The target is the 13 kDa ribonucleoprotein-associated protein of eukaryotes.

Target sequence: MSAQPNPKAFPLANAQLTNQILDLIQQAQHYKQLKKGANEATKTLNRGICEFIVMTADVEPIEIVLHLPLLCEDKNVPYVFLPSKTALGRACGVSRPVIAASVTTNEARELNAQIQAVKNEIEKLLI

Starting minibinder sequence: QSEREREYRREYRRQLRRILREHRGEDPKSFRRILEGGLGFFEGGDGDDEDDDFNDEEYRKLAREFRKFLRELNKEMDEFLREMRRKFERQ

Co-folded model of the target and the binder:
């Protein structure tokens, strides 16, 4: 009832979508279609190789990722916040929290269907 | 209920796009430099496409400009979120 997410962490994925995204991120890491961190995510957006962006709602201070929604709107790239930077870090295969990540385009086509499904779900949150 | 949620989402994105347009229109070259160049300070400047002549003074300038941008963005978002809370909370 009183659990209010940070209103700046918009849009926020529900639990089902969060699990779907974290599973895809683990696979993207395996196929080398993942860039970790806000700086690397920004680079993928500017280079036009980004399929979608994830950020985390529990980053402090949250403003250190807030340029990413702006850049995503500029580039027409889907974006979403997940609840936990610790969970994102684990999905990325590192033992540290990860506050943002980018799933990138790759010639390997194994993940195309999963990537498109996630993009569609994120877009439902944005319309 | 569902229509109100969609309206909230549209307004939120409209405000983000307004902020983007305003900052880009004031100084397009500075805006691009801030968004494309200033983020290295979070990670100490380690990246595959690191600029080869980046000096300590230029790095400090970019970091200051980026922090200023984030402060302004944070303030602008606080402002529109206050207005949206009043508009959507008790209707």
């Amino acid at each position: 009832m009183s659990a209010q997410p940070n209103p700046k962490a918009f849009p926020l994925a529900n639990a089902q979508l969060t699990n779907q995204i974290l599973d895809l991120i683990q696979q993207a890491q395996h196929y080398k279609q993942l860039k970790k961190g806000a700086n690397e995510a920004t680079k993928t957006l500017n280079r036009g190789i980004c399929e979608f962006i994830v950020m985390t709602a529990d980053v402090e201070p949250i403003e250190i990722v807030l340029h990413l929604p702006l850049l995503c709107e500029d580039k027409n790239v889907p974006y979403v916040f997940l609840p936990s930077k610790t969970a994102l870090g684990r999905a990325c295969g590192v033992s540290r929290p990860v506050i943002a990540a980018s799933v990138t385009t790759n010639e390997a086509r194994e993940l195309n269907a999963q990537i498109q499904a996630v993009k569609n779900e994120i877009e439902k949150l944005l319309i | 209920q569902s229509e109100r949620e969609r309206e909230y989402r549209r307004e939120y994105r409209r405000q983000l796009r307004r902020i983007l347009r305003e900052h880009r229109g004031e100084d397009p070259k500075s805006f691009r430099r801030i968004l494309e160049g200033g983020l290295g300070f979070f990670e100490g400047g380690d990246g595959d496409d690191e600029d080869d002549d980046f000096n300590d003074e230029e790095y400090r300038k970019l970091a200051r400009e980026f922090r200023k941008f984030l402060r302004e963005l944070n303030k602008e978002m606080d402002e529109f979120l206050r207005e949206m809370r009043r508009k959507f909370e008790r209707q």

All structures and binding outcomes described here were estimated by computation, and none has been measured.

## Variant 1: R17K/D78E

R17K/D78E sent computed binding sharply down from the starting design, which remained the incumbent. In binder helix 1, R17 had lain against target E73 and formed a salt bridge with it. Lysine kept the contact but lost the bridge, although it carries the same charge. In helix 4, the longer E78 preserved the salt bridge from binder D78 to target K8. The missing bridge was the visible difference, but the pairing left its responsibility uncertain.

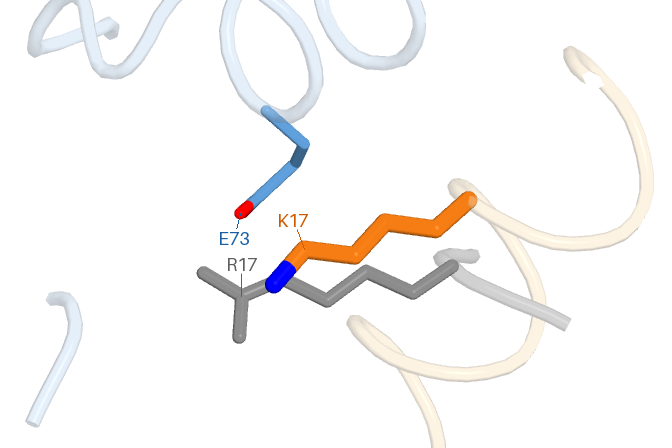
R17K is shown near target E73, with the old side chain gray, the new one orange and target residues blue, as in all close-ups. Only one of the repeated predictions is pictured each time, with dashes for its possible hydrogen bonds; the text goes by what most predictions agree on, which may be fewer bonds.

## Variant 2: R13L/F69L

With R13L/F69L, computed binding fell far below the incumbent's. Binder R13, in helix 1, had formed a salt bridge with target E73 while touching target L126 and hydrogen bonding to its backbone. Binder F69, in helix 4, had rested on target L70. Leucine cannot supply arginine's polar bonds and offers less surface than phenylalanine, so either change could have mattered. The variant could not be placed reliably on the target.

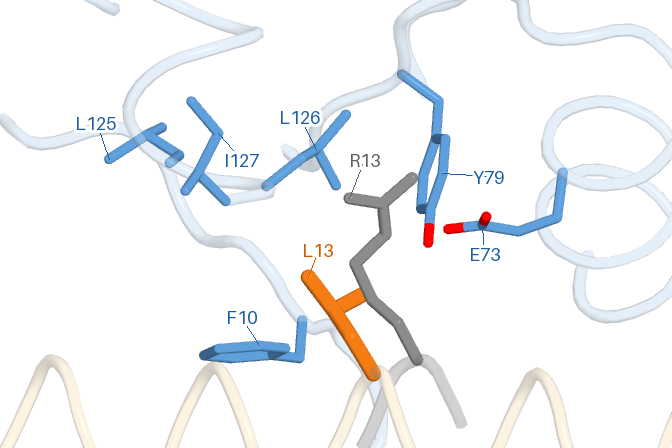
R13L is shown with target F10, E73, Y79 and L125 to I127.

## Variant 3: Y12G/L39W

Computed binding dropped steeply with Y12G/L39W, and no trustworthy pose emerged. In helix 1, binder Y12 had leaned on target F10 and hydrogen bonded to the backbone of target P7. Glycine removes that side chain and tends to destabilize helices. In helix 2, binder L39 had touched target N39, where tryptophan may have been too bulky.

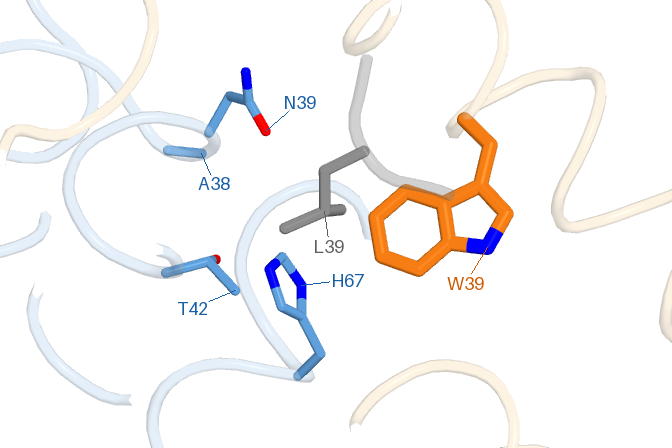
L39W, laid onto the earlier design's pose, is shown with target A38, N39, T42 and H67.

## Variant 4: S30E/R32Y

S30E/R32Y raised computed binding and became the incumbent. Neither helix 2 residue had made a steady target contact, and E30 still made none. Binder Y32, however, settled against target L71 and hydrogen bonded to target D74. Tyrosine suits such a mixed patch, offering a ring to the leucine and a hydroxyl to the carboxylate. This probably explained the gain, although E30 may have contributed indirectly.

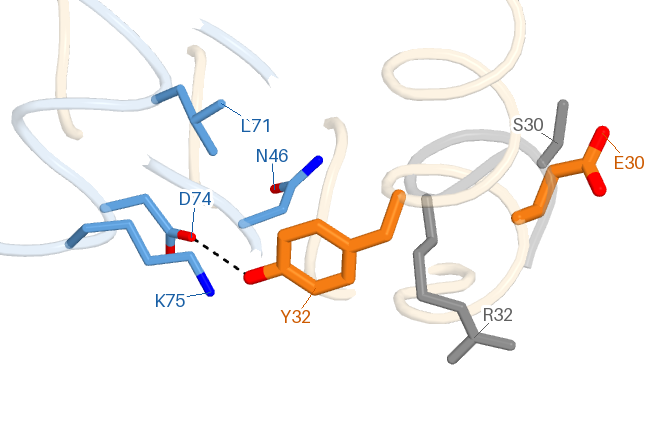
R32Y and S30E are shown with target N46, L71, D74 and K75.

## Variant 5: G38L/F41Y

G38L/F41Y brought a large fall in computed binding. In helix 2, binder G38 had only grazed target N39, and binder F41 had grazed target I64. Neither replacement held a steady contact, and binder F66 lost its contact with target H67. The added bulk may have disturbed the local fit, but these small contact changes did not fully explain the fall.

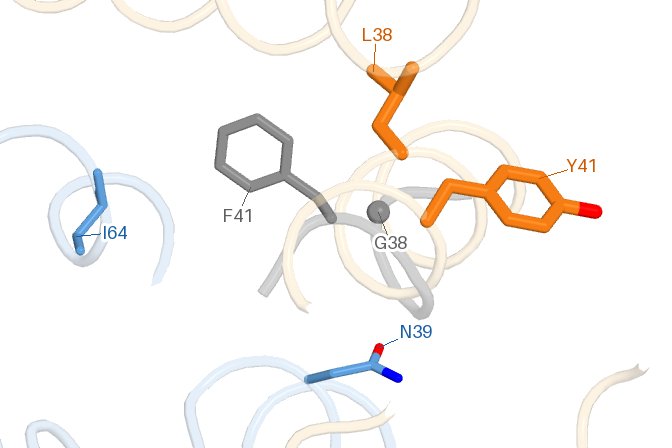
F41Y and G38L are shown with target N39 and I64.

## Variant 6: F42Y/L81E

Computed binding went far down with F42Y/L81E. Binder F42, in a loop, had touched target A38, N39, I64 and H67, whereas tyrosine found no steady partner. In helix 4, binder L81 had covered target P7 and K8, and glutamate kept only P7. A charged group is a poor match for proline's nonpolar ring.

The pose also shifted. Binder Y12 lost its hydrogen bond to target P7, while binder R17 and L35 stopped packing against target E73 and H67, respectively.

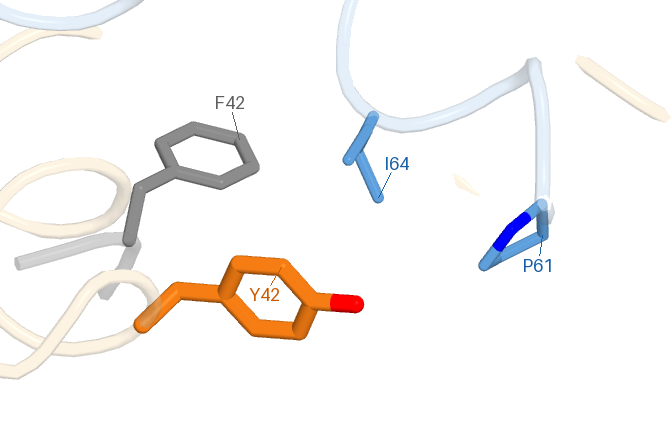
F42Y is shown with target P61 and I64, the old binder laid onto the new pose.

## Variant 7: Y32A/L81M

Y32A/L81M lowered computed binding greatly. Alanine gave up binder Y32's contacts with target L71 and D74 and merely brushed target N46. Methionine at binder position 81, though hydrophobic, only skimmed target P7. Binder Y12, F66 and M77 also lost interactions, and new ones from binder L39 and E43 apparently did not compensate. The result fit a useful role for Y32 without isolating it.

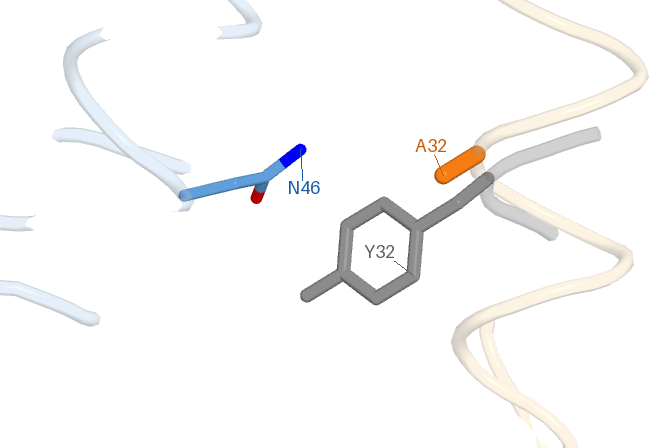
Y32A is shown with target N46, the old binder laid onto the new pose.

## Variant 8: R17K/F42T

R17K/F42T left computed binding about level, and the incumbent stayed. Binder K17 again touched target E73 without a salt bridge, and T42 had none of the phenylalanine's contacts. Both losses were evidently tolerable here, a reminder that a visible contact need not be essential. This cast suspicion back on D78E in variant 1 and L81E in variant 6, although the first arose in a different background and the second came with tyrosine at position 42.

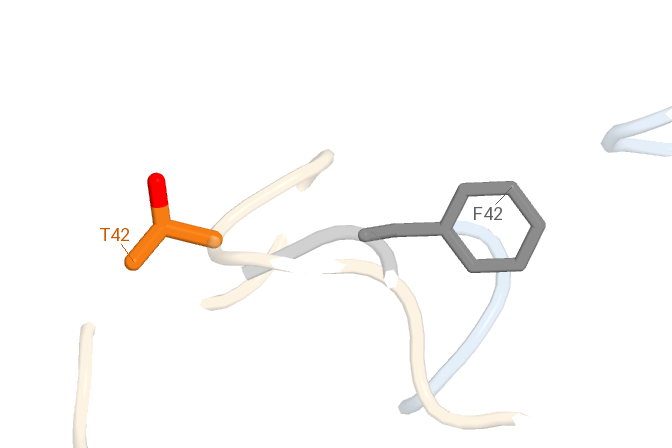
F42T is shown with the old binder laid onto the new pose and no target residue close enough to draw.

## Variant 9: R6T/R17L

Computed binding went down with R6T/R17L. In helix 1, threonine lost binder R6's faint contact with target I127. Binder L17 still touched target E73 but could not pair with its charge. Binder R9 gained interactions with target L125 and binder E43 bonded to the backbone of target A38, while binder L35 left target L71. These mixed changes pointed to no single cause.

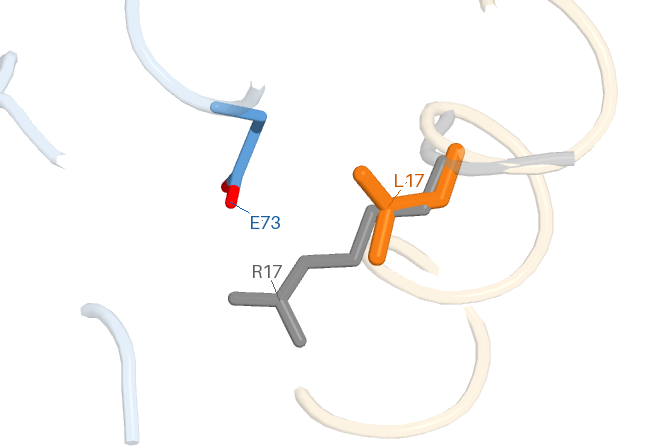
R17L is shown with target E73.

## Variant 10: R13K/L39S

R13K/L39S cut computed binding heavily and left the pose uncertain. Lysine retains the charge of binder R13 but lacks its broad guanidinium group, which may be needed to reach both target E73 and the L126 backbone. Serine at binder position 39 put a polar, less helix-friendly residue beside target N39. Their effects could not be separated.

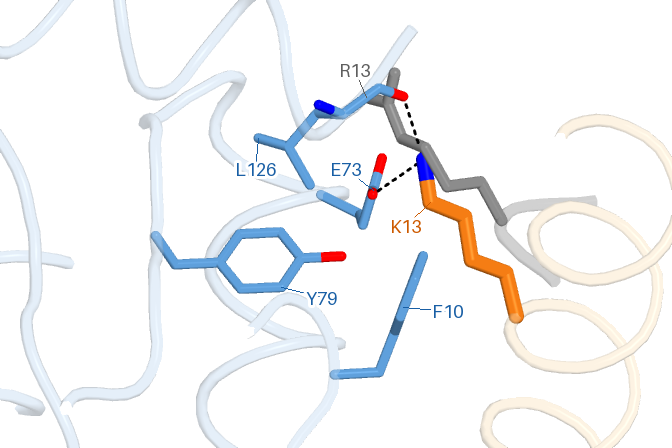
R13K is shown with target F10, E73, Y79 and L126.

## Variant 11: R13L/L81D

For R13L/L81D, computed binding was far lower, with no dependable placement. Leucine again removed the polar chemistry of binder position 13, while aspartate put a short, charged side chain where binder L81 had met target P7 and K8. R13 replacements had now fared badly with different partners, suggesting that this arginine mattered.

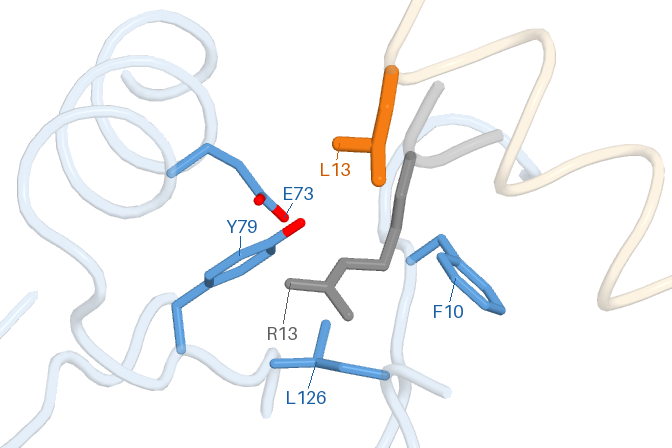
R13L is shown with target F10, E73, Y79 and L126.

## Variant 12: E43S/N74W

Computed binding plunged with E43S/N74W, and the complex could not be modelled with confidence. Binder loop residue E43 had no steady contact in the incumbent. In helix 4, binder N74 had hydrogen bonded to target K8 and touched target E63. Swapping that compact amide for a large ring in a polar site was the likelier problem.

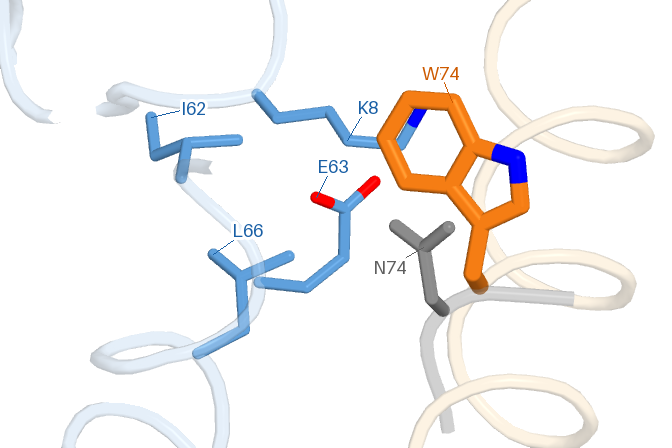
N74W is shown with target K8, I62, E63 and L66.

## Variant 13: R17N/L81F

R17N/L81F took computed binding a long way down. The shorter binder N17 scarcely reached target E73, while F81 still met target P7 and K8. Binder Y12 switched its hydrogen bond from the backbone of target P7 to that of F10. Binder Y8 and R9 gained contacts, but binder L20 and M77 came away from target L70 and L66. The larger ring may have kept its own partners at the expense of neighboring hydrophobic packing.

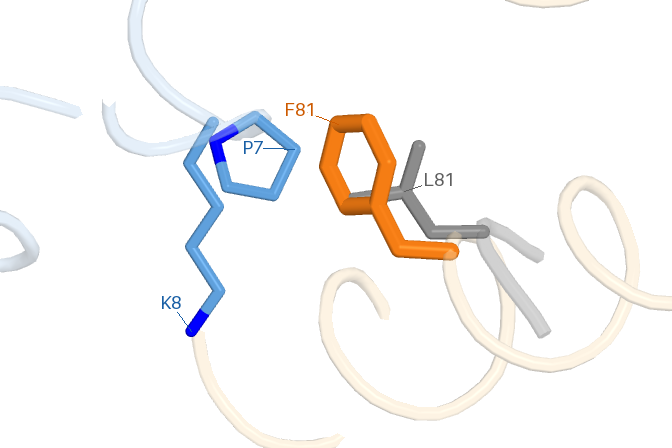
L81F is shown with target P7 and K8.

## Variant 14: Q1P/L39A

Computed binding went up with Q1P/L39A, which became the incumbent and carried S30E/R32Y forward. Binder position 1 made no steady contact before or after, and A39 still touched target N39. Further away, binder R9 gained hydrogen bonds to the backbones of target K124 and L125 and nestled against L125. Alanine is small and favors helices, so it may have let the binder seat better, though a contribution from proline could not be excluded.

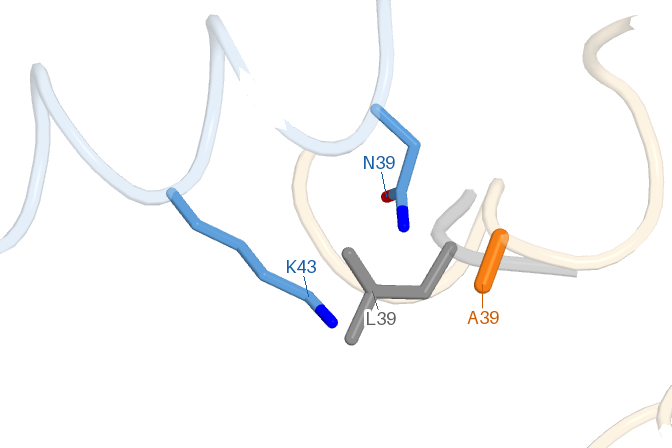
L39A is shown with target N39 and K43.

## Variant 15: R9A/L35N

R9A/L35N pushed computed binding far below the new incumbent's and gave no reliable pose. In helix 1, binder R9 had touched target F10 and L125 and hydrogen bonded to the backbones of target K124, L125 and I127. Alanine cannot make those side-chain bonds. In helix 2, asparagine replaced binder L35, a hydrophobic partner for target L71. Either loss could have been costly.

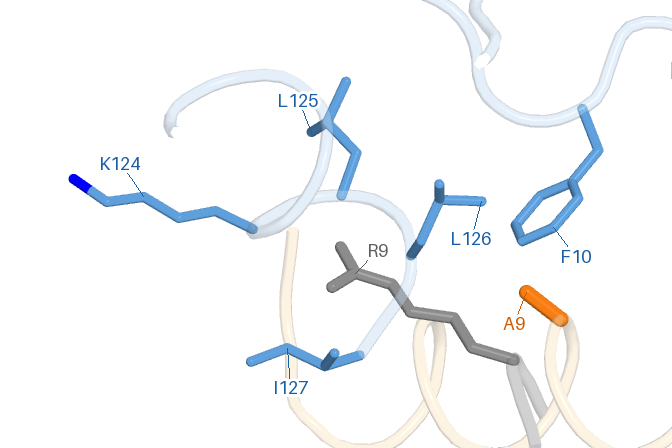
R9A, laid onto the earlier design's pose, is shown with target F10 and K124 to I127.

## Variant 16: Y8F/F66Y

A steep decline in computed binding followed Y8F/F66Y. In helix 1, binder F8 gained a contact with target F10. In helix 4, binder Y66 kept its contact with target H67 and added a hydrogen bond. Binder R13 and L16 gained packing too. However, binder Y12 lost its bond to target P7, Y32 left target K75, and F42 left target I64. Local gains had apparently disturbed the wider fit.

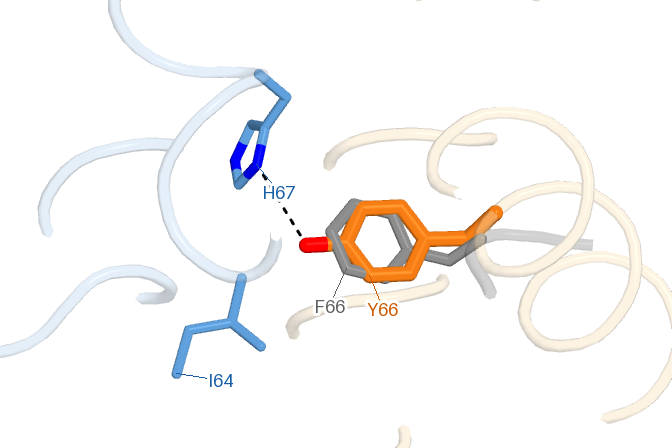
F66Y is shown with target I64 and H67.

## Variant 17: E7I/R17K

With E7I/R17K, computed binding sank a long way and the placement became doubtful. Binder E7, in helix 1, had no steady target contact, and R17K had been tolerated in variant 8. Isoleucine may have affected the binder's own helix, but the contacts did not explain the result.

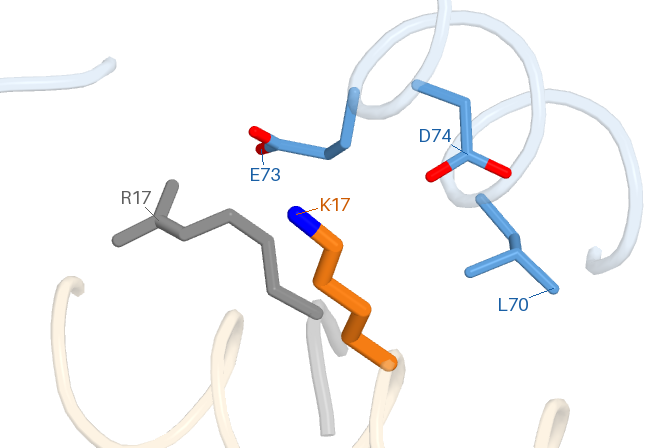
R17K is shown with target L70, E73 and D74.

## Variant 18: L35N/N74S

L35N/N74S drove computed binding sharply down, leaving no credible pose. Binder N35 again offered a polar group where leucine had met target L71. Serine at binder position 74 may have been too short to reach target K8 and E63 as asparagine had.

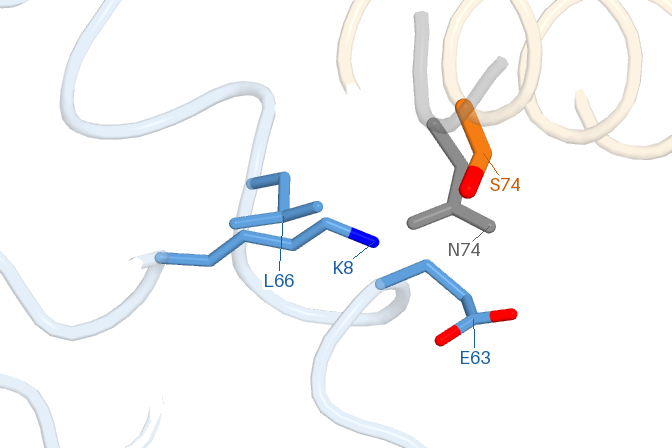
N74S, laid onto the earlier design's pose, is shown with target K8, E63 and L66.

## Variant 19: R17K/L35N

Computed binding fell greatly with R17K/L35N, and the pose was unresolved. The mutations altered the binder's partners for target E73 and L71, respectively. Every variant containing L35N had lost a reliable pose, making the loss of leucine a plausible cause. However, R17K had also accompanied large falls, and neither was tried alone.

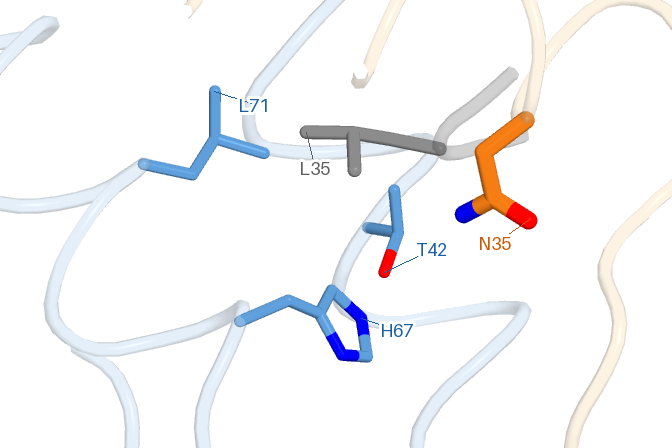
L35N is shown with target T42, H67 and L71.

## What the target wants from a binder

The best design was variant 14, carrying Q1P/S30E/R32Y/L39A. Its computed binding was far above that of the start, and its interface was predicted with confidence.

Final sequence: PSEREREYRREYRRQLRRILREHRGEDPKEFYRILEGGAGFFEGGDGDDEDDDFNDEEYRKLAREFRKFLRELNKEMDEFLREMRRKFERQ

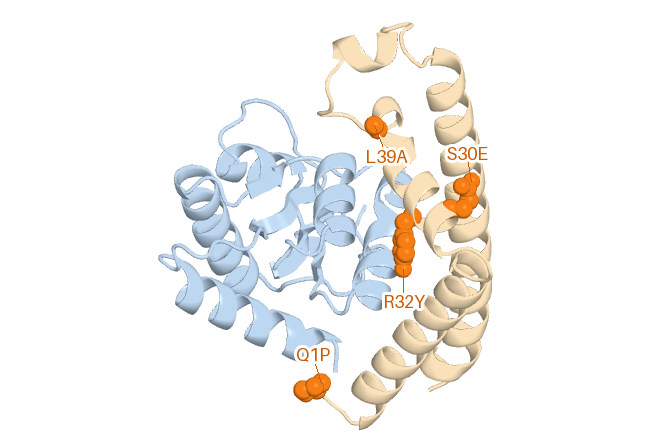
The final complex is shown with the target pale blue, the binder pale orange and side chains that differ from the start as orange spheres.

The predictions favored hydrophobic cover for the target helix bearing L66, H67, L70 and L71, supplied by binder L16, I19, L20, L35, F66, F69, L73 and M77. Around it, they favored arginines at binder positions 9 and 13 for the target's C-terminal backbone, with R13 also pairing with target E73. Binder R17 and R24 added salt bridges to target E73 and D74, although the R17 bridge was dispensable in one variant. Tyrosine suited binder position 32, beside target L71 and D74, and a small alanine suited position 39.

At target P7, K8 and F10, the predictions favored keeping binder Y12, the compact polar N74, the acidic D78 and the hydrophobic L81. They disfavored variants that replaced R13 or L81, made position 35 polar, or added bulk at 38, 39 or 74. Even conservative swaps and extra hydrogen bonds accompanied large falls in computed binding. Because mutations always came in pairs, each of these preferences remained an inference.